Substitutions in a nanobody against an archaeal lipid A 3-O-deacylase

The target is lipid A 3-O-deacylase from Archaea, possibly a single domain of it: MRKGNIYGKIPKKLPKELFNTIISGNKIKIERIVSKKHKSPKGYWYDQNENEFVMILKGNAELTFIVNKKFKKLKMRKGNYVNIPSHLKHRVDKTSKETVWLAIFY

The starting nanobody, numbered sequentially along its chain, is: QVQLQESGGGLVQAGGSLRLSCAASGSTFPIYEMGWYRQAPGKQRELVAVIAGGRLMYADSVKGRFTISRDNAKNTVYLQMDSLRPEDTAVYYCNAILENNLNIKYWGQGTQVTVSS

Every structure and binding outcome here comes from computation, and nothing has been measured.

1. Is the Y32D mutant, altered in CDR1, a better binder than the starting design, our first template? No, it is predicted to be a far poorer one. The binder's Tyr32 rests against target Phe19 and hydrogen-bonds to the backbone of Glu17 and Phe19. With aspartate there, the model cannot place the nanobody reliably. A plausible reason is that a negative charge is unwelcome beside the target's Glu17 and the nonpolar ring of Phe19.

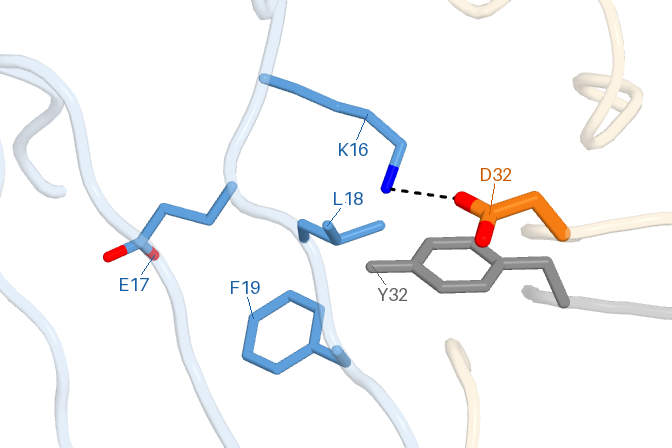
Y32D is shown with target Lys16, Glu17, Leu18 and Phe19, with the old side chain in gray, the new one in orange and the target's residues in blue. In every panel, a dashed line is a polar contact in that particular model; only those that persist from model to model count as bonds in the text.

2. Could G53A, in CDR2, cost the binder some of its grip? Yes, the predicted grip loosens greatly. The binder's Gly53 only grazes target Lys29 and Glu31. Ala53 gains a backbone hydrogen bond to Lys29, but farther along the nanobody, Met57 loses its packing on target Trp45. That trade hardly explains so large a drop. Glycine can adopt backbone angles that other residues find costly, and the loop may depend on this freedom.

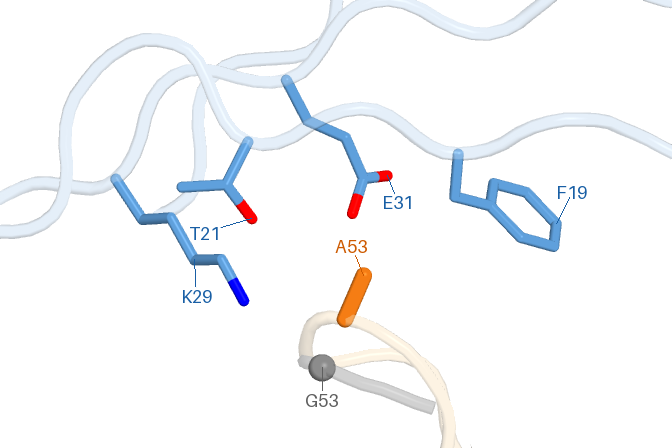
G53A is shown with target Phe19, Thr21, Lys29 and Glu31.

3. Imagine a mutant that differs from the template only by L56F, in CDR2. How would its affinity compare? It is predicted to be much lower. The binder's Leu56 forms a backbone-to-backbone hydrogen bond with target Asp47, and the phenylalanine mutant yields no trustworthy complex. Phenylalanine has the same backbone groups, so the trouble presumably lies in fitting a rigid ring beside this polar target loop.

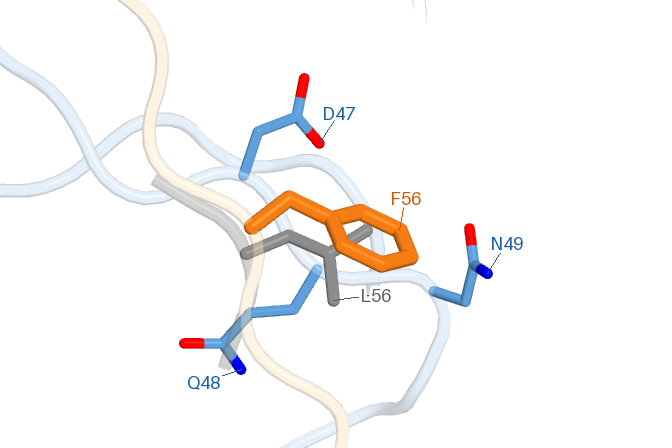
L56F is shown with target Asp47, Gln48 and Asn49.

4. How does the CDR2 mutant R55N bind compared with the template? It is predicted to bind far more weakly. The binder's Arg55 lies against target Phe19, Ile33, Tyr46 and Phe105, and forms salt bridges with Glu31 and Glu52. Arginine suits such a site because its long stem and flat end can pack on nonpolar groups while its charge pairs with acids. Asparagine has neither the reach nor the charge, which probably explains why no dependable binding arrangement emerges.

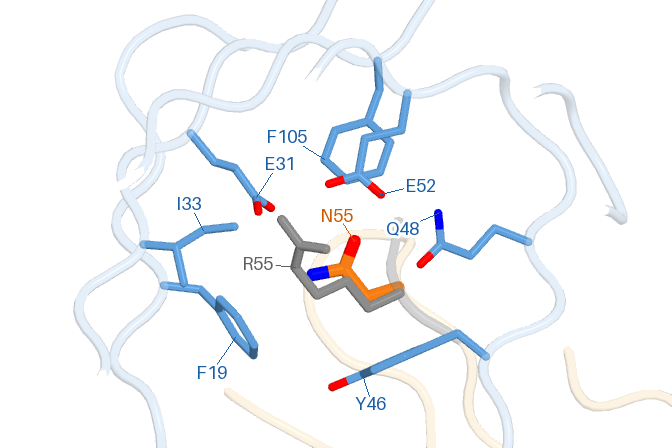
R55N, laid onto the template's pose, is shown with target Phe19, Glu31, Ile33, Tyr46, Glu52 and Phe105.

5. What does L102F, in CDR3, do to affinity? Predicted affinity falls sharply. Phe102 packs on target Pro15 and Lys16, just as Leu102 does, so the differences lie elsewhere. The binder's Tyr32 picks up contact with Lys16 but loses its hydrogen bond to the Phe19 backbone, and framework residue Asp60 stops packing on target Gly43. The larger ring may shift how the whole nanobody sits.

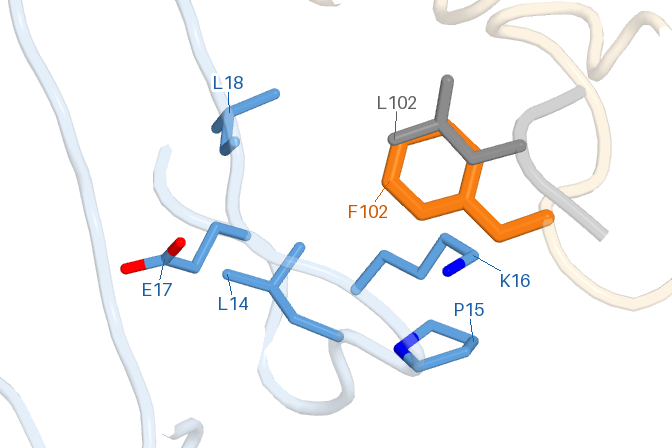
L102F is shown with target Leu14, Pro15, Lys16, Glu17 and Leu18.

6. True or false: Y32S, in CDR1, changes binding very little? False; predicted binding improves, and this mutant becomes the template. Ser32 gives up the tyrosine's contacts with target Glu17 and Phe19 and makes no lasting ones of its own. Meanwhile CDR2 adjusts: Gly54 gains a backbone hydrogen bond to target Glu31, Arg55 loses its salt bridge to that residue, and Met57 trades target Trp45 for Ser40. Perhaps a smaller, uncharged residue lets the loops settle better. Since serine succeeds without the ring, the earlier result with aspartate more likely reflects its charge.

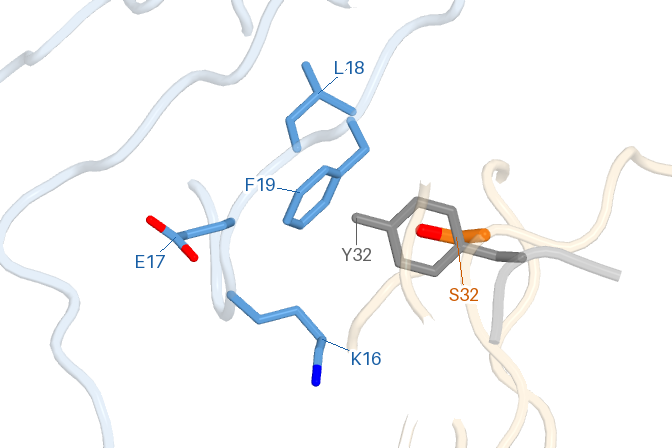
Y32S is shown with target Lys16, Glu17, Leu18 and Phe19.

7. Does M57L, in CDR2, make a better binder than the serine-bearing template? No, it is predicted to make a poorer one. The binder's Met57 lies across target Ser40, Pro41, Tyr44 and Tyr46. Leu57 keeps the proline and the tyrosines and adds Trp45, but loses Ser40. Both side chains are nonpolar, as this aromatic patch would seem to prefer. The branched leucine may fit less well here, although the contacts give no clear cause.

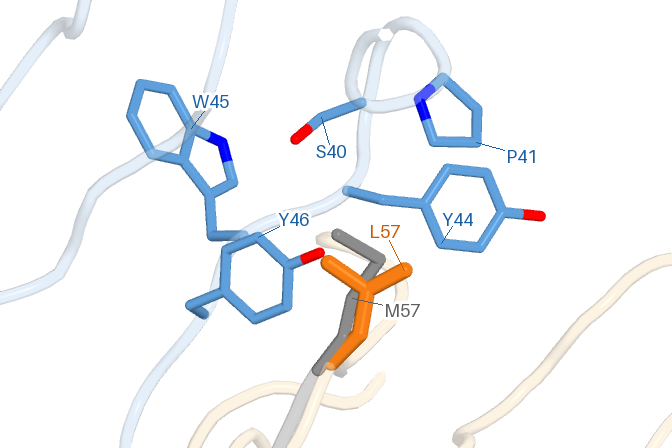
M57L is shown with target Ser40, Pro41, Tyr44, Trp45 and Tyr46.

8. Might L102R, in CDR3, weaken the binder's hold? Yes, the predicted hold is much looser. The binder's Leu102 offers a nonpolar surface to target Pro15 and Lys16, whereas with arginine the model finds no convincing complex. A positive charge near Lys16 could be repelled. Since neutral phenylalanine also fares badly, extra size may be a problem as well.

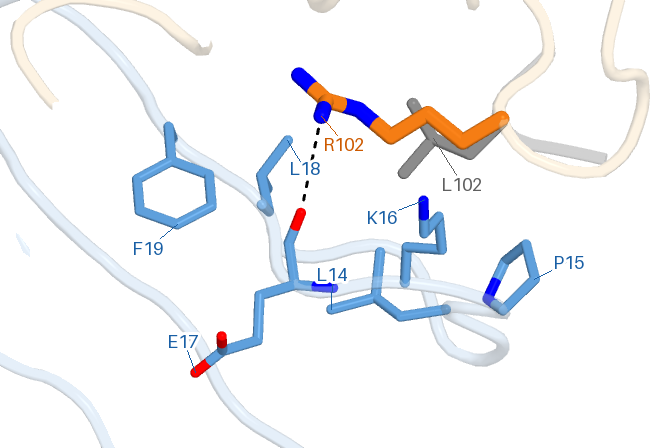
L102R is shown with target Leu14, Pro15, Lys16, Glu17, Leu18 and Phe19.

9. Suppose the only change from the template is R55A, in CDR2. Where would affinity stand? It is predicted to be far lower. In this template the binder's Arg55 still packs on target Phe19, Ile33, Tyr46 and Phe105 and pairs with Glu52. The alanine mutant cannot be positioned with any certainty. A methyl group would leave the site largely empty and Glu52 without its partner.

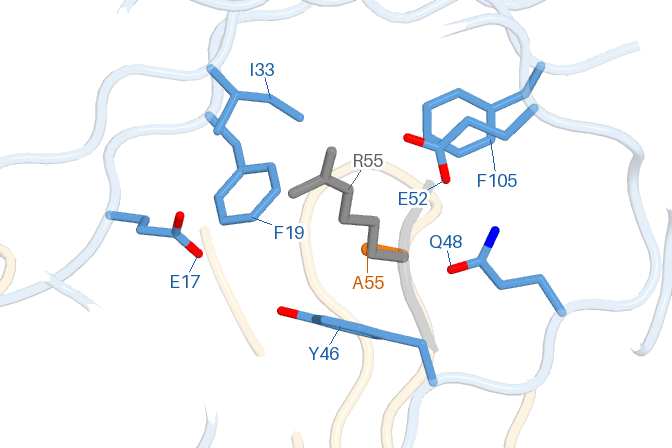
R55A, laid onto the template's pose, is shown with target Phe19, Ile33, Tyr46, Glu52 and Phe105.

10. How would we describe the binding of R55G, at the same CDR2 position? It is predicted to be much weaker than the template's, again with no reliable complex. Glycine offers nothing to replace the arginine's packing or its salt bridge to target Glu52, and any added flexibility does not appear to compensate. Together, asparagine, alanine and glycine suggest that Arg55 is an anchor, though they cannot tell us whether its length or its charge matters more.

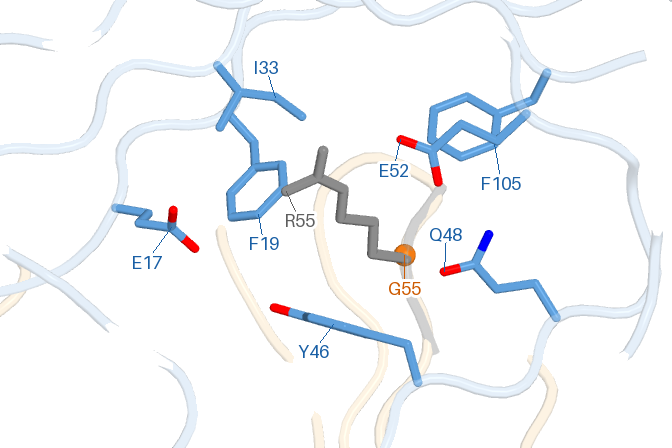
R55G, laid onto the template's pose, is shown with target Phe19, Ile33, Tyr46, Glu52 and Phe105.

11. What effect does L56K, in CDR2, have on affinity? Predicted affinity increases, and the substitution joins Ser32 in the template. Like Leu56, the binder's Lys56 bonds backbone to backbone with target Asp47 and packs on Gln48. Its neighbor Met57 also regains contact with target Trp45. A flexible, positive side chain plausibly suits a loop carrying Asp47 and Glu50 better than leucine or the rigid phenylalanine does.

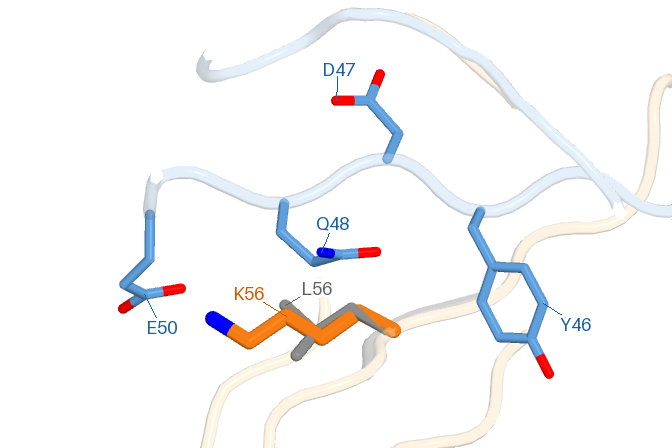
L56K is shown with target Tyr46, Asp47, Gln48 and Glu50.

12. Is it true that Y58Q, in CDR2, makes little difference? No; predicted binding deteriorates. The binder's Tyr58 forms a backbone-to-backbone hydrogen bond with target Trp45 and lays its side chain against Asp47. Gln58 keeps the hydrogen bond but loses the packing. The backbone pairing alone therefore seems insufficient, and the broad ring probably contributes something that glutamine cannot.

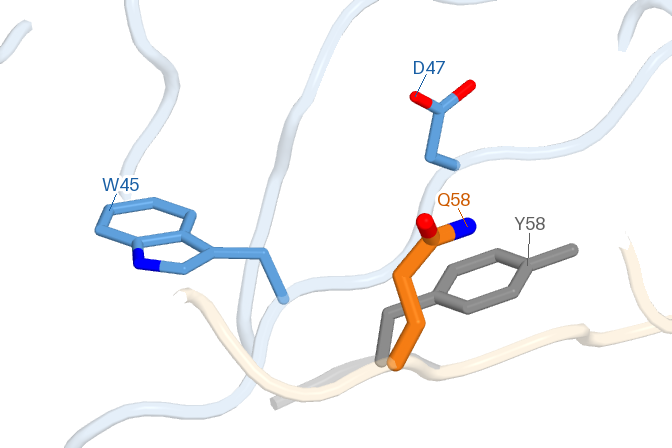
Y58Q is shown with target Trp45 and Asp47.

13. Is the CDR1 mutant S32N a better binder than the template? Yes, it is predicted to be better, and it becomes the template, with Lys56 retained. Where Ser32 has no persistent contact, Asn32 hydrogen-bonds to the backbone of target Glu17 and Phe19 and packs on Phe19. The binder's Glu99, in CDR3, also gains a hydrogen bond to target Asn20. Asparagine seems to recover the tyrosine's interactions with less bulk. It is nearly the same shape as aspartate, but its neutral amide can donate hydrogen bonds to backbone carbonyls, which a carboxylate cannot.

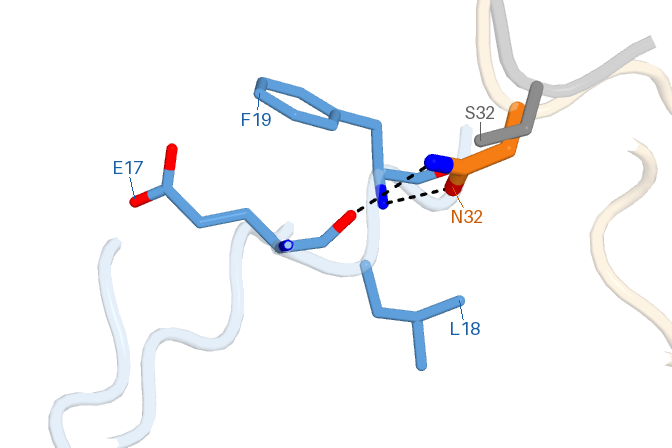
S32N is shown with target Glu17, Leu18 and Phe19.

14. Could G53E, in CDR2, loosen the grip? Yes, the predicted grip loosens. The binder's Gly53 only brushes target Glu31, while Glu53 hydrogen-bonds to Thr21 and Ser24, packs on these and on Lys29 and Glu31, and bonds to Glu31 through its backbone. Elsewhere, the binder's Arg55 regains its salt bridge to Glu31, Asn72 bonds to target Ser24, and Leu102 touches target Lys16. However, Gly54 loses its bond to Glu31, and Arg55 stops packing on target Glu52. More contacts need not mean a better design: as with alanine, replacing the glycine may distort the loop that carries Arg55.

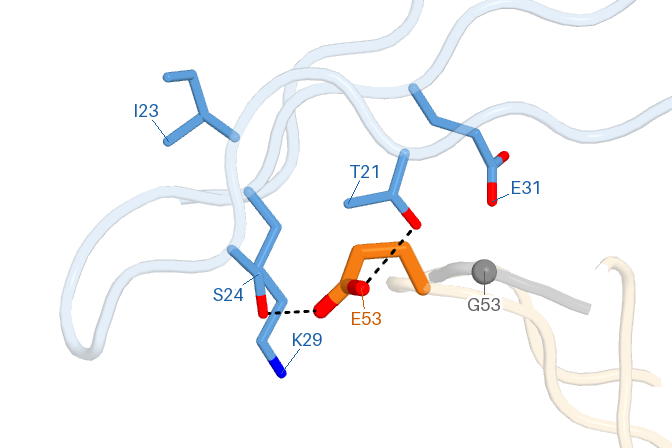
G53E is shown with target Thr21, Ile23, Ser24, Lys29 and Glu31.

15. Picture the template with M57Y, in CDR2, as its only change. How would the affinities compare? The mutant's is predicted to be much lower. Tyr57 keeps methionine's contacts with target Pro41, Tyr44 and Tyr46 but loses Ser40 and Trp45. Framework residue Leu47 loses its backbone hydrogen bond to Tyr44, and the binder's Arg55 comes away from target Phe19 and Ile33. New CDR3 packing, by Glu99 on target Asn20 and Leu102 on Lys16, does not make up for this. The ring is probably too bulky and pries neighboring contacts apart.

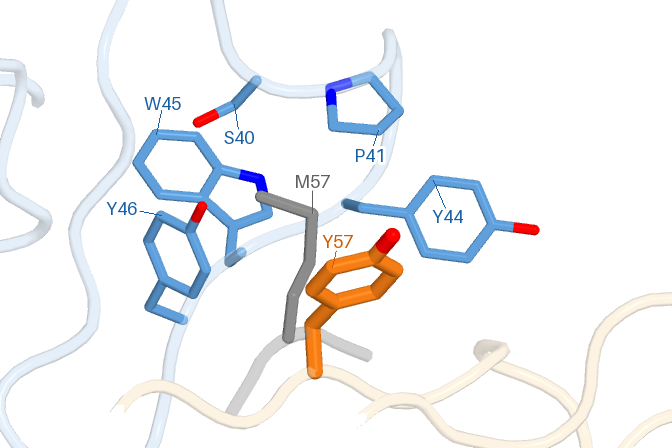
M57Y is shown with target Ser40, Pro41, Tyr44, Trp45 and Tyr46.

16. How does the CDR2 mutant Y58F bind beside the template? It is predicted to bind about equally well, so the template keeps its tyrosine. Phe58 preserves both the backbone bond to target Trp45 and the packing on Asp47, although the binder's Arg55 loses its packing on target Glu52. Set against the glutamine result, this suggests that the ring matters and the hydroxyl is dispensable.

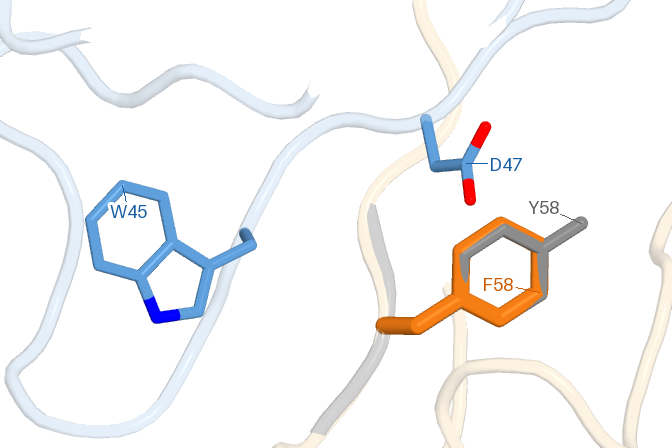
Y58F is shown with target Trp45 and Asp47.

17. How does affinity respond to E33I, in CDR1? It is predicted to decrease. The binder's Glu33 packs on target Lys16 and forms a salt bridge with it. Ile33 keeps the packing and reaches target Phe19, but cannot pair with the charge. The binder's Lys105 now lies close to the like-charged Lys16, and Arg55 loses contact with Phe19. The glutamate's charge seems to be worth more than the added nonpolar contact.

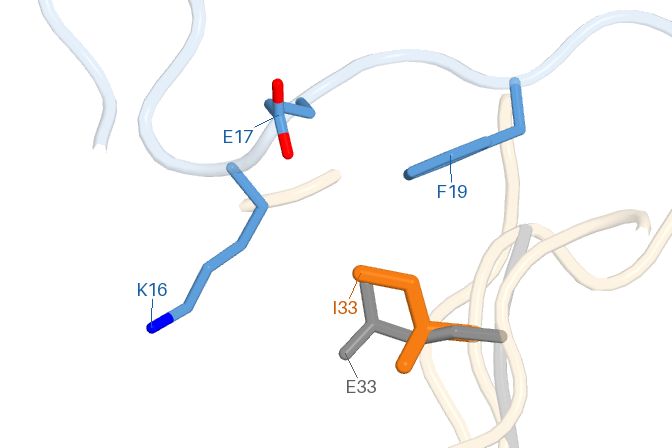
E33I is shown with target Lys16, Glu17 and Phe19.

18. True or false: on the template carrying Asn32 and Lys56, M57L changes binding very little? True; predicted binding is about the same, and Met57 stays. Leu57 again packs on target Pro41, Tyr44, Trp45 and Tyr46, missing only methionine's contact with Ser40. The same substitution was unfavorable on the earlier template, and its contacts do not explain the difference. Its effect may depend on the surrounding residues.

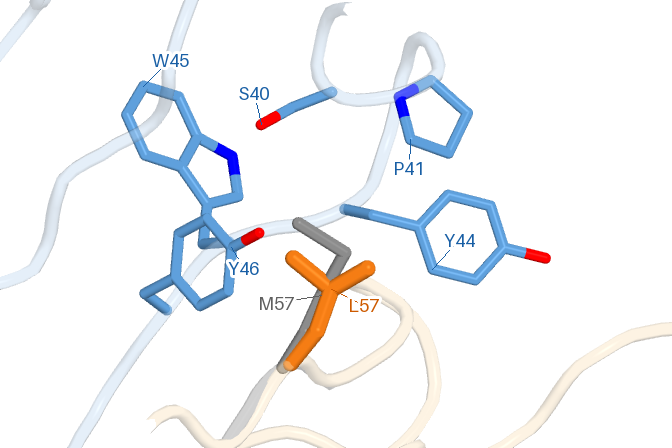
M57L is shown with target Ser40, Pro41, Tyr44, Trp45 and Tyr46.

The best design overall is Y32N/L56K, which has a confidently modelled interface and is predicted to bind far better than the starting nanobody. Its sequence is: QVQLQESGGGLVQAGGSLRLSCAASGSTFPINEMGWYRQAPGKQRELVAVIAGGRKMYADSVKGRFTISRDNAKNTVYLQMDSLRPEDTAVYYCNAILENNLNIKYWGQGTQVTVSS

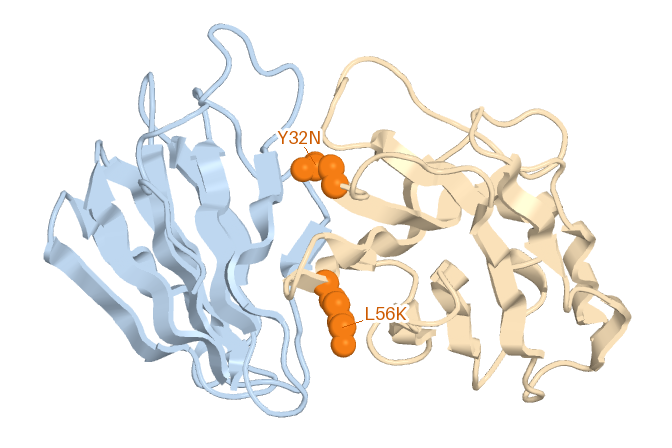
The whole final complex is shown with the target in pale blue, the binder in pale orange and the side chains that differ from the start as orange spheres.

So what does this target want from a binder? Above all, the predictions favor a well-seated CDR2. They favor arginine at binder position 55, packed on target Phe19, Ile33, Tyr46 and Phe105 and paired with Glu52, and glycine at 53. At 56 they favor lysine, which in the final model forms a salt bridge with target Glu50. Position 57 does best with a medium-sized nonpolar side chain, with methionine the safer choice, and 58 with an aromatic ring. Backbone hydrogen bonds from binder residues 56, 58 and 60 run along target Asp47, Trp45 and Gly43, while framework Leu47 rests on Tyr44.

Around target Pro15 to Phe19, the predictions favor a compact, neutral hydrogen-bond donor at binder position 32, glutamate at 33 to meet Lys16, and leucine at 102. They disfavor a negative charge at 32, loss of the charge at 33, side chains at 53, short residues at 55, glutamine at 58, aromatic rings at 56, 57 or 102, and arginine at 102.